The target is a ParB/Sulfiredoxin domain-containing protein from Streptomyces.

Target sequence: MKEMNGIHNPLSLDIIDAKGYLTGQETWDDDHVASIADSMRRHGWQGPPLVVLPEWAISYSGTHRLLAAAATGLESVPAVRLEDLFEACGLDLEAIVAAEDLMVTMHRPEILAHLPEGIRAAYTLDDIV

Starting binder sequence: MSEEKEEEKKKSKEEVKEKFKDLRNVKWEMVDAYISGDGKEMEKKKKEFDKVLKELLKILEEQAKQGDRSAILAYAFIKYLMSNQ

The two are predicted to dock like this:
Amino acid sequence: MKEMNGIHNPLSLDIIDAKGYLTGQETWDDDHVASIADSMRRHGWQGPPLVVLPEWAISYSGTHRLLAAAATGLESVPAVRLEDLFEACGLDLEAIVAAEDLMVTMHRPEILAHLPEGIRAAYTLDDIV
Amino acid sequence: MSEEKEEEKKKSKEEVKEKFKDLRNVKWEMVDAYISGDGKEMEKKKKEFDKVLKELLKILEEQAKQGDRSAILAYAFIKYLMSNQ
Repeated sequence: MKEMNGIHNPLSLDIIDAKGYLTGQETWDDDHVASIADSMRRHGWQGPPLVVLPEWAISYSGTHRLLAAAATGLESVPAVRLEDLFEACGLDLEAIVAAEDLMVTMHRPEILAHLPEGIRAAYTLDDIV
Repeated sequence: MSEEKEEEKKKSKEEVKEKFKDLRNVKWEMVDAYISGDGKEMEKKKKEFDKVLKELLKILEEQAKQGDRSAILAYAFIKYLMSNQ
């Protein structure tokens, strides 16, 4: 197990193939993707890991970042399993799914507040701007 | 669970995996058509994507009703995709 206080992901951060995953949005903003891709060419991946269900190769977040990663040839991108993230953050995944709030929760700005401190410290959304 | 139910569950999971593979392949074909400016091909692939998506939703709904946790999670994902079309 990775250290809980270190910059390394204590949630067993997965490295996934960007082109191998399907996201929750079919449409995208080309200018936004291009902006993220420019940042990725200079800095690599920035922002929180993708929230994924590897069994089906789906990502509940990060459509623009995943498209930008594919466009820049960044083959390996960081991810955490949906169930592991919710468990680590003390969120009741079953209750959220039953209330049909899963995708809304994944798109709320405060989702970063539920990430363990070590993951949040390694990734900051402000660097994307 | 009986041996027959276990075998049916395994077949159903394999069907879901194949449908997700189809969905991903069609999505990337749509992206390729969009990049190349082929509007007719893009519309054709969008219709294929929607068809596979609806088929997958039906399979996942059945598995989710049976309490399969990963199907419940995937079903929520697919429903969201369909609601934003």

Every structure and effect described here is a prediction, and none rests on measured binding.

Problem: What does V16Y+R69H do to the starting binder?

Solution: Predicted affinity decreases. Binder Val16 lay against target Trp56, and binder Arg69 formed salt bridges with target Glu83 and Glu94. The variant cannot be placed reliably, so its contacts are unknown. The starting design remains the current lead.

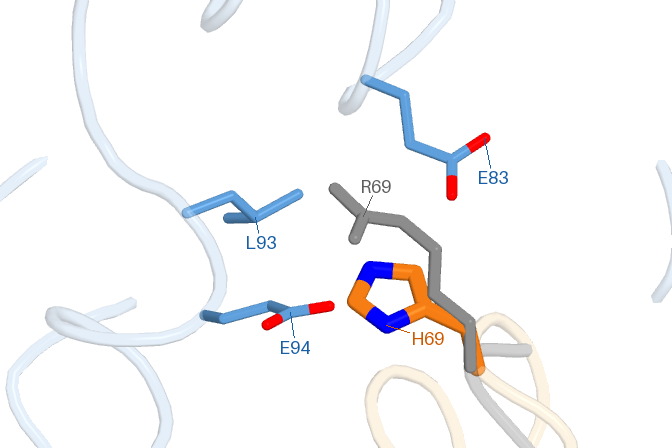
R69H near target Glu83, Leu93 and Glu94, with the old side chain gray, the new one orange and target residues blue. Dashes in these pictures mark polar contacts in a single prediction; the text counts only contacts that most of the models share.

Problem: How does K17R+K27E compare with the current lead?

Solution: Predicted affinity is about the same, and neither change is kept. Binder Arg17 still touches target Trp56 and adds a salt bridge to Glu55. Binder Glu27 gains hydrogen bonds to the backbone of target Thr23 and Gly24, but the binder's third helix loses packing on that loop, perhaps cancelling the gains.

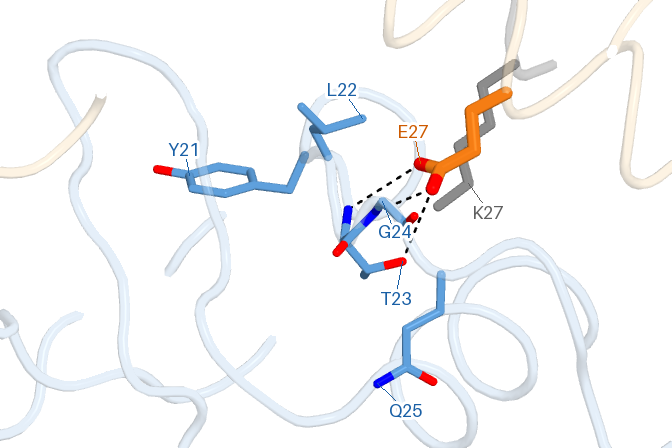
K27E beside target Leu22, Thr23 and Gly24.

Problem: What follows from K17F+K27I+A74I?

Solution: The binder is predicted to bind more weakly, with no dependable placement on the target. Binder Lys17 and Ala74 touched target Trp56, while binder Lys27 hydrogen-bonded to target Thr23. Crowding around Trp56 is possible but unconfirmed, and the set is dropped.

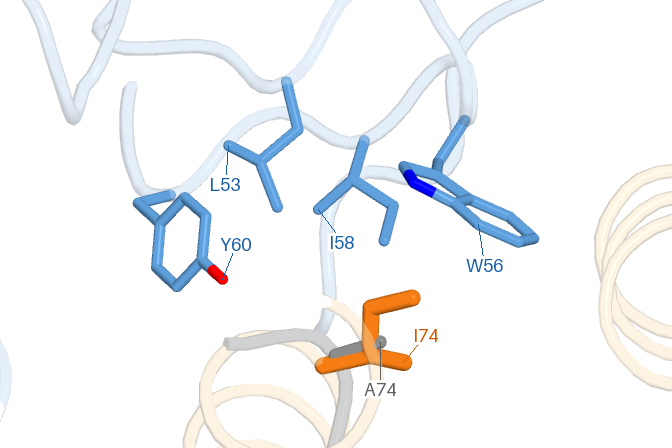
A74I near target Trp56, Ile58 and Tyr60.

Problem: Does Y34H+D50G+F77H shift the balance?

Solution: Predicted affinity hardly moves, so the current lead stands. Binder His34 preserves a hydrogen bond to target Asp30, and binder Gly50 removes a negative charge near target Glu26. That relief may offset the smaller reach of binder His77, which holds target Ile58 and Tyr60 but loses Leu22, Thr23 and Gly24.

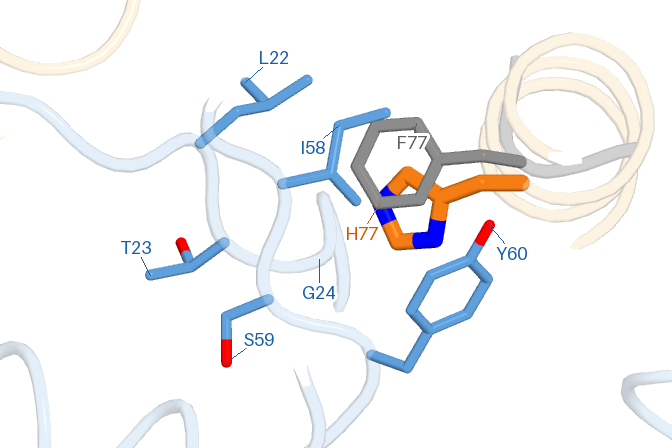
F77H among target Leu22, Thr23, Ile58 and Tyr60.

Problem: What is the effect of E14A+V16I+I35L?

Solution: This design is predicted to bind more tightly and becomes the current lead. Binder Ile16 packs on target Trp56 as valine did, with one more carbon to offer the ring. Binder positions 14 and 35 make no stable contact before or after, so the contacts leave the gain unexplained.

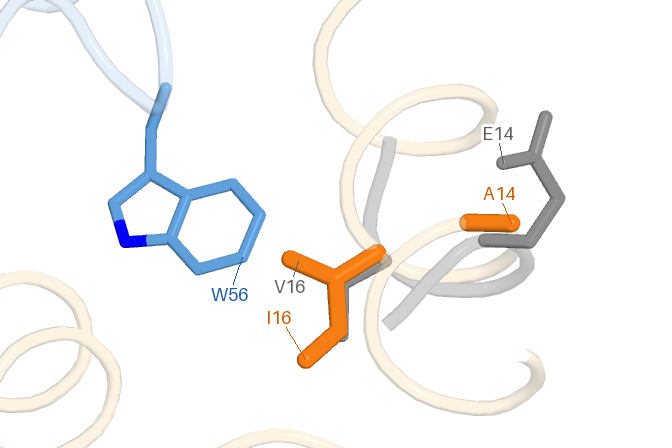
V16I and E14A, shown with target Trp56.

Problem: How does the binder fare with Y34E+L73K?

Solution: Predicted affinity decreases, and the pair is discarded. Binder Glu34 replaces a hydrogen bond to target Asp30 with a like charge beside it. Binder Lys73 loses target Leu82 and pairs with Glu83, while binder Arg69 loses its own bridge to that glutamate. The new salt bridge thus seems merely to replace an old one.

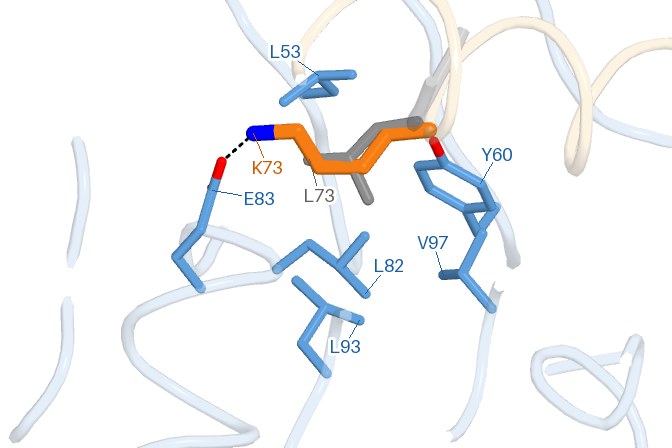
L73K among target Leu53, Leu82, Glu83 and Leu93.

Problem: What happens with R24K+K46E?

Solution: Weaker binding is predicted, so both are left behind. Binder Arg24 hydrogen-bonded to the backbone of target Gly20 and Trp56, whereas lysine, lacking the broad guanidinium group, holds only Gly20. Binder Glu46 also gives up the salt bridge to target Glu26. Either loss could matter.

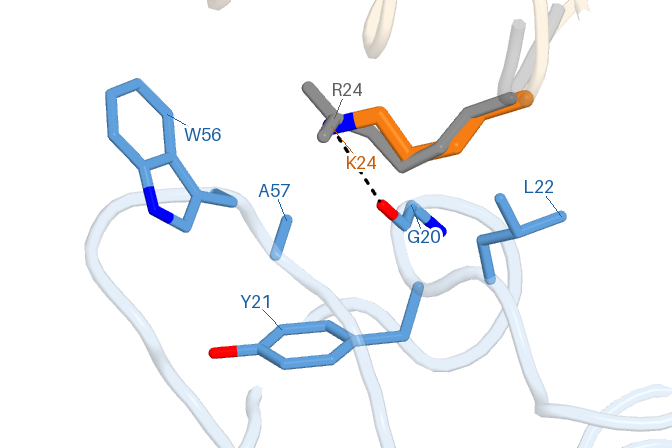
R24K between target Gly20, Leu22 and Trp56.

Problem: What does the next step, R24D+D50V, bring?

Solution: Predicted affinity decreases sharply, and the current lead stays. Binder Asp24 only touches target Gly20, losing both backbone hydrogen bonds and the packing on Tyr21, Leu22 and Ala57. Binder Val50 removes the like charge near target Glu26, so the short, acidic residue at 24 is the likelier cause.

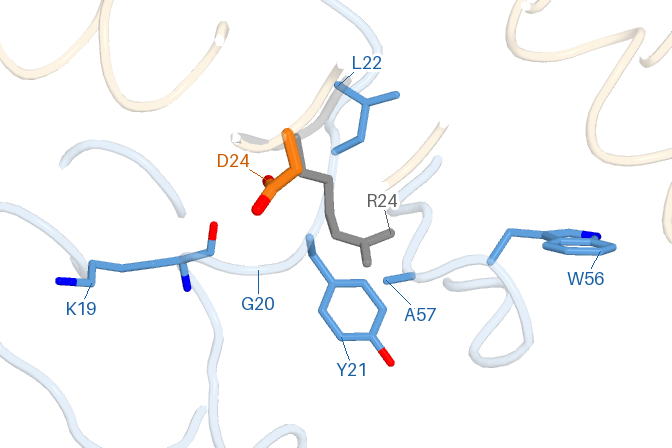
R24D near target Gly20, Tyr21, Leu22 and Trp56.

Problem: Where does K13R+L73Y+Y80F leave the design?

Solution: It is predicted to bind more weakly and is set aside. Binder Arg13 loses the lysine's salt bridge to target Glu55. Binder Tyr73 reaches target Val97 but leaves Leu53 and Leu82, suggesting a poor fit for the ring. Binder Phe80 keeps target Met103 and loses Gly24.

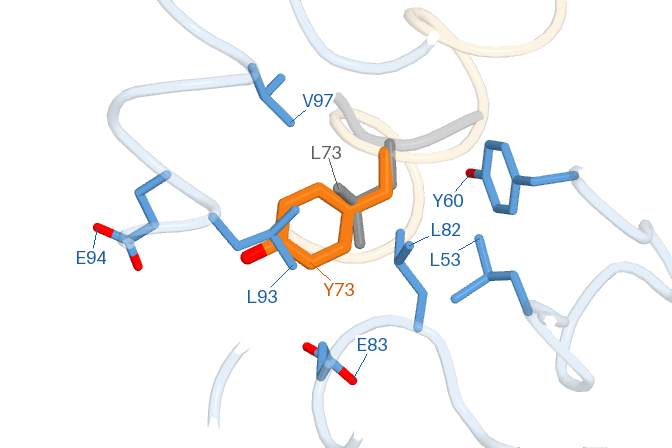
L73Y among target Leu53, Leu82, Leu93 and Val97.

Problem: What comes of K27Q+A76Q?

Solution: Predicted affinity increases, making this the current lead. Binder Gln27 packs on target Leu22 and Thr23, and its backbone partner is now Thr23 instead of Gln25. Binder Ala76 only grazed target Val97, but glutamine hydrogen-bonds to that backbone and touches Leu102. Both amides plausibly suit exposed backbone, although binder Lys46 loses its bridge to target Glu26.

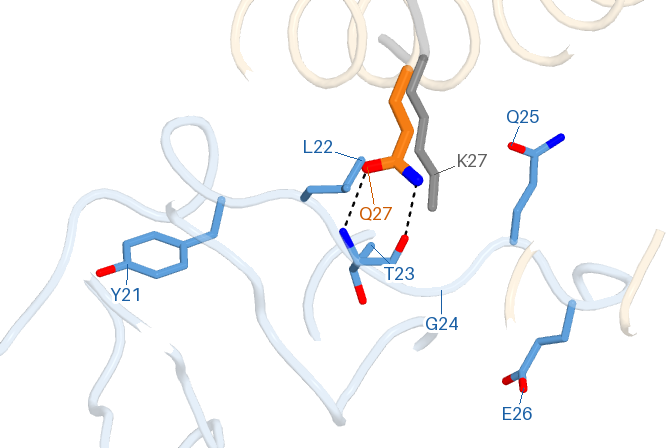
K27Q beside target Leu22, Thr23 and Gln25.

Problem: How does L23M+W28Y turn out?

Solution: The variant is predicted to bind far more weakly and is not kept. Binder Met23 touches target Leu22 just as leucine did. Binder Tyr28 retains target Lys19 but loses the tryptophan's packing on Leu66 and Ala70 and its hydrogen bond to the Tyr21 backbone. The larger indole is probably needed to span this site.

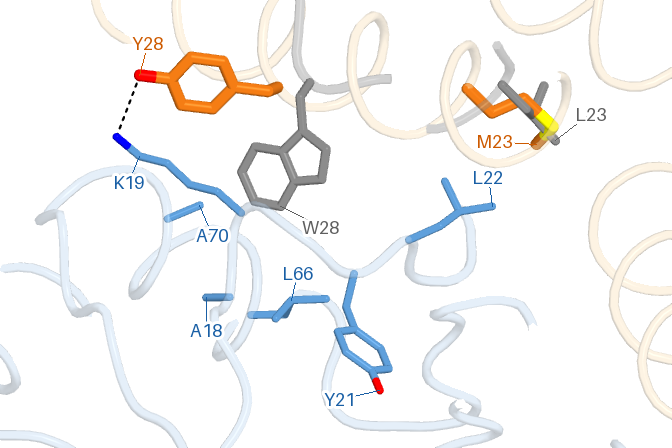
W28Y and L23M near target Lys19, Leu22, Leu66 and Ala70.

Problem: What does K17R+N84Q do?

Solution: Tighter binding is predicted, and both changes enter the current lead. Binder Arg17 again bridges to target Glu55 and packs on Trp56. Binder Gln84, one carbon longer than an asparagine that scarcely reached target Gln25, hydrogen-bonds to Gln25 and Glu26. K17R brought no net gain alongside K27E, so its share here is uncertain.

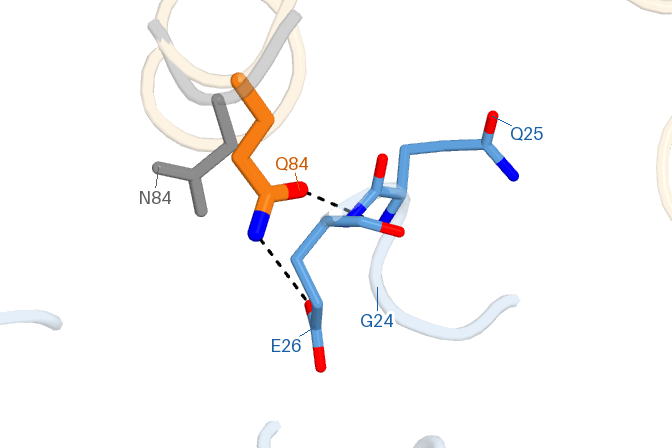
N84Q beside target Gln25 and Glu26.

Problem: Does V31I+A71V make a difference?

Solution: Predicted affinity increases, and this becomes the current lead. Binder Ile31 meets the same target residues as valine, Trp28 and Leu67, perhaps filling the space more fully. Binder position 71 still only brushes target Trp56, and binder Leu73 loses target Leu93. The contacts offer no clear explanation.

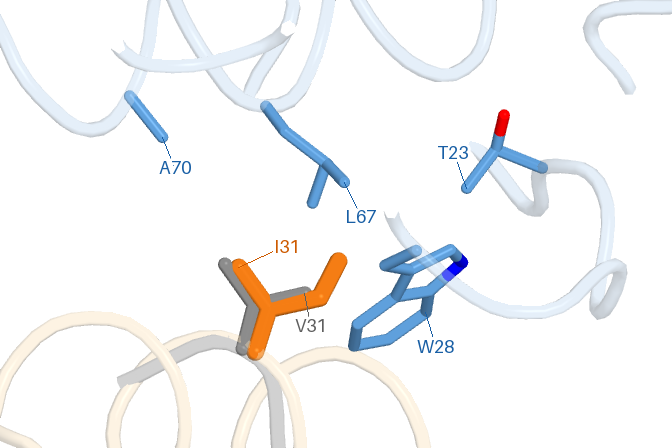
V31I near target Trp28 and Leu67.

Problem: What is the result of I72R+F77Y?

Solution: Predicted affinity stays about level, and neither change is adopted. Binder Arg72 trades packing on target Val97 for a salt bridge to Glu94. Binder Tyr77 adds hydrogen bonds to the backbone of target Thr23, Gly24 and Ser59. These may only repay the cost of taking polar groups out of water.

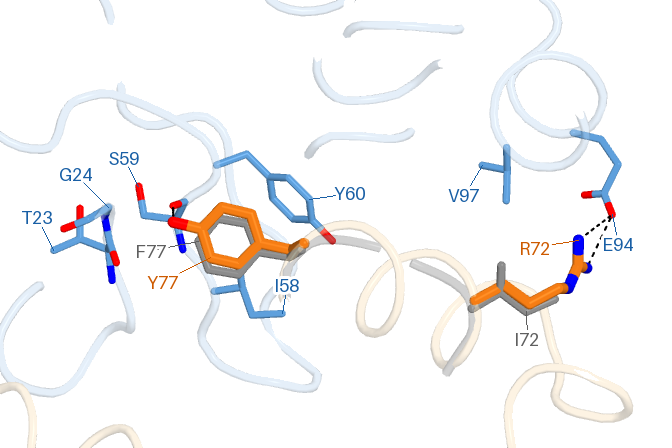
F77Y and I72R with target Thr23, Gly24, Ser59, Glu94 and Val97.

Problem: How does R69L+Y80N compare?

Solution: The prediction is for similar binding, so the current lead holds. Binder Leu69 exchanges the salt bridges to target Glu83 and Glu94 for packing on Glu94 and Val97. Binder Asn80 keeps target Met103 but loses His107. New nonpolar contact may compensate, and the bridges appear replaceable.

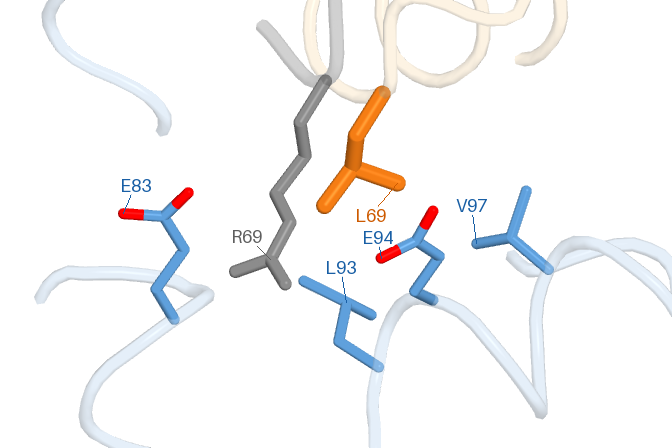
R69L near target Glu83, Glu94 and Val97.

Problem: What happens on making L35R+L81H?

Solution: Predicted affinity decreases, and the pair is dropped. Binder Leu35 had come to rest on target Ala70 and Ala71, contacts that arginine abandons. Binder His81 gains a hydrogen bond to the target Gly24 backbone but loses Leu22 and Gln25. Both sites seem better served by leucine's nonpolar packing.

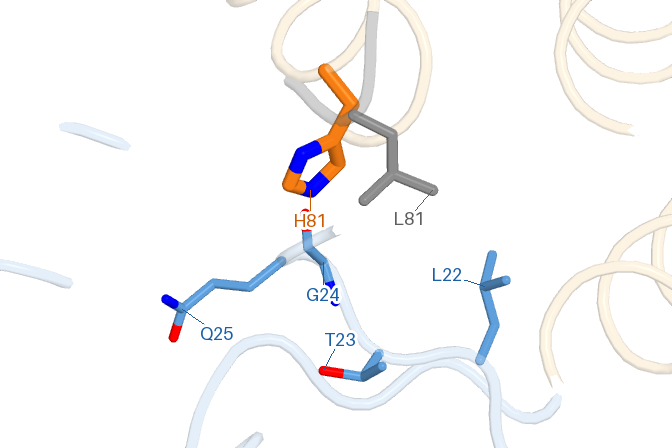
L81H beside target Leu22, Gly24 and Gln25.

Problem: What does R24N+L73F yield?

Solution: The binder is predicted to bind more weakly, leaving the current lead in place. Binder Asn24 keeps the hydrogen bond to target Gly20 but loses the one to Trp56, along with arginine's packing. Binder Phe73 gains target Glu83, Leu93 and Val97 but loses Leu82, as lysine and tyrosine did. Either change may be responsible.

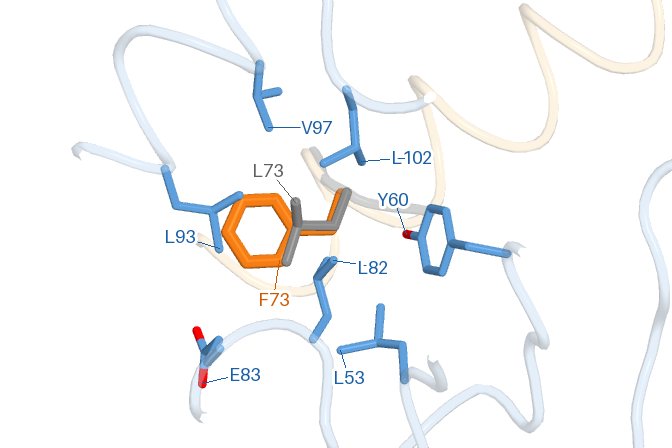
L73F among target Leu53, Leu82, Leu93 and Val97.

Problem: What is the effect of F20W+Y80H?

Solution: Predicted affinity is essentially unchanged, and the pair is not kept. Binder Trp20 retains its packing and hydrogen-bonds to the target Trp56 backbone, but binder Arg24 loses its bond there. Binder His80 swaps target His107 for Gly24. Both look like even trades.

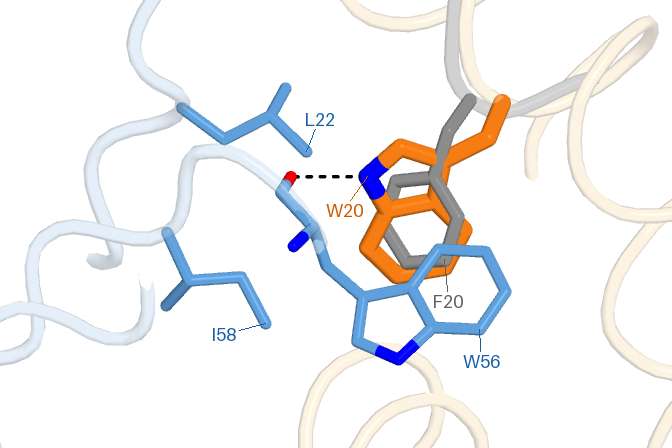
F20W against target Leu22, Trp56 and Ile58.

The best design overall carries E14A+V16I+K17R+K27Q+V31I+I35L+A71V+A76Q+N84Q. It has a confidently modelled interface and is predicted to bind far more tightly than the starting binder.

Final sequence: MSEEKEEEKKKSKAEIREKFKDLRNVQWEMIDAYLSGDGKEMEKKKKEFDKVLKELLKILEEQAKQGDRSVILAYQFIKYLMSQQ

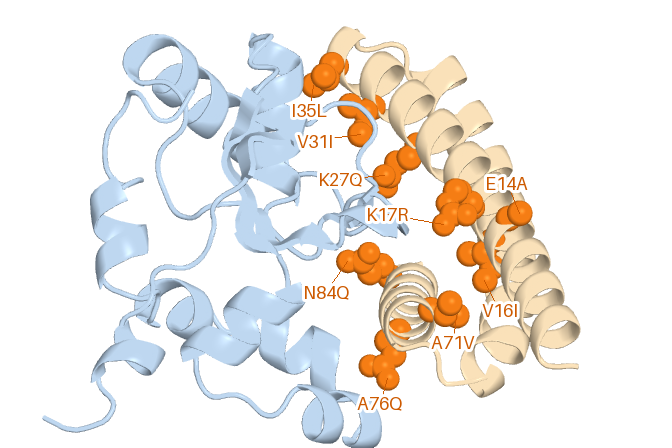
The final complex, with the target pale blue, the binder pale orange and side chains that differ from the start as orange spheres.

For this target, the predictions favor keeping binder Arg24, which links the backbone of target Gly20 and Trp56, and binder Trp28, which spans target Lys19, Leu66 and Ala70. They favor aliphatic side chains at binder 16, 31, 35, 73 and 81, especially Leu73 against target Leu53 and Leu82, with aromatic rings at binder 20 and 77 over target Leu22 and Ile58. Around this core, they favor glutamines at binder 27, 76 and 84 to reach target backbone, and binder Lys13 and Arg17 facing target Glu55. Binder positions 69 and 80 appear more flexible.

Because changes came in groups, individual roles remain inferences. The predictions argue against shortening binder 24, shrinking 28, placing a charge or ring at 73, and setting an acid beside target Asp30. An extra hydrogen bond or salt bridge offers little predicted benefit when it displaces an existing one.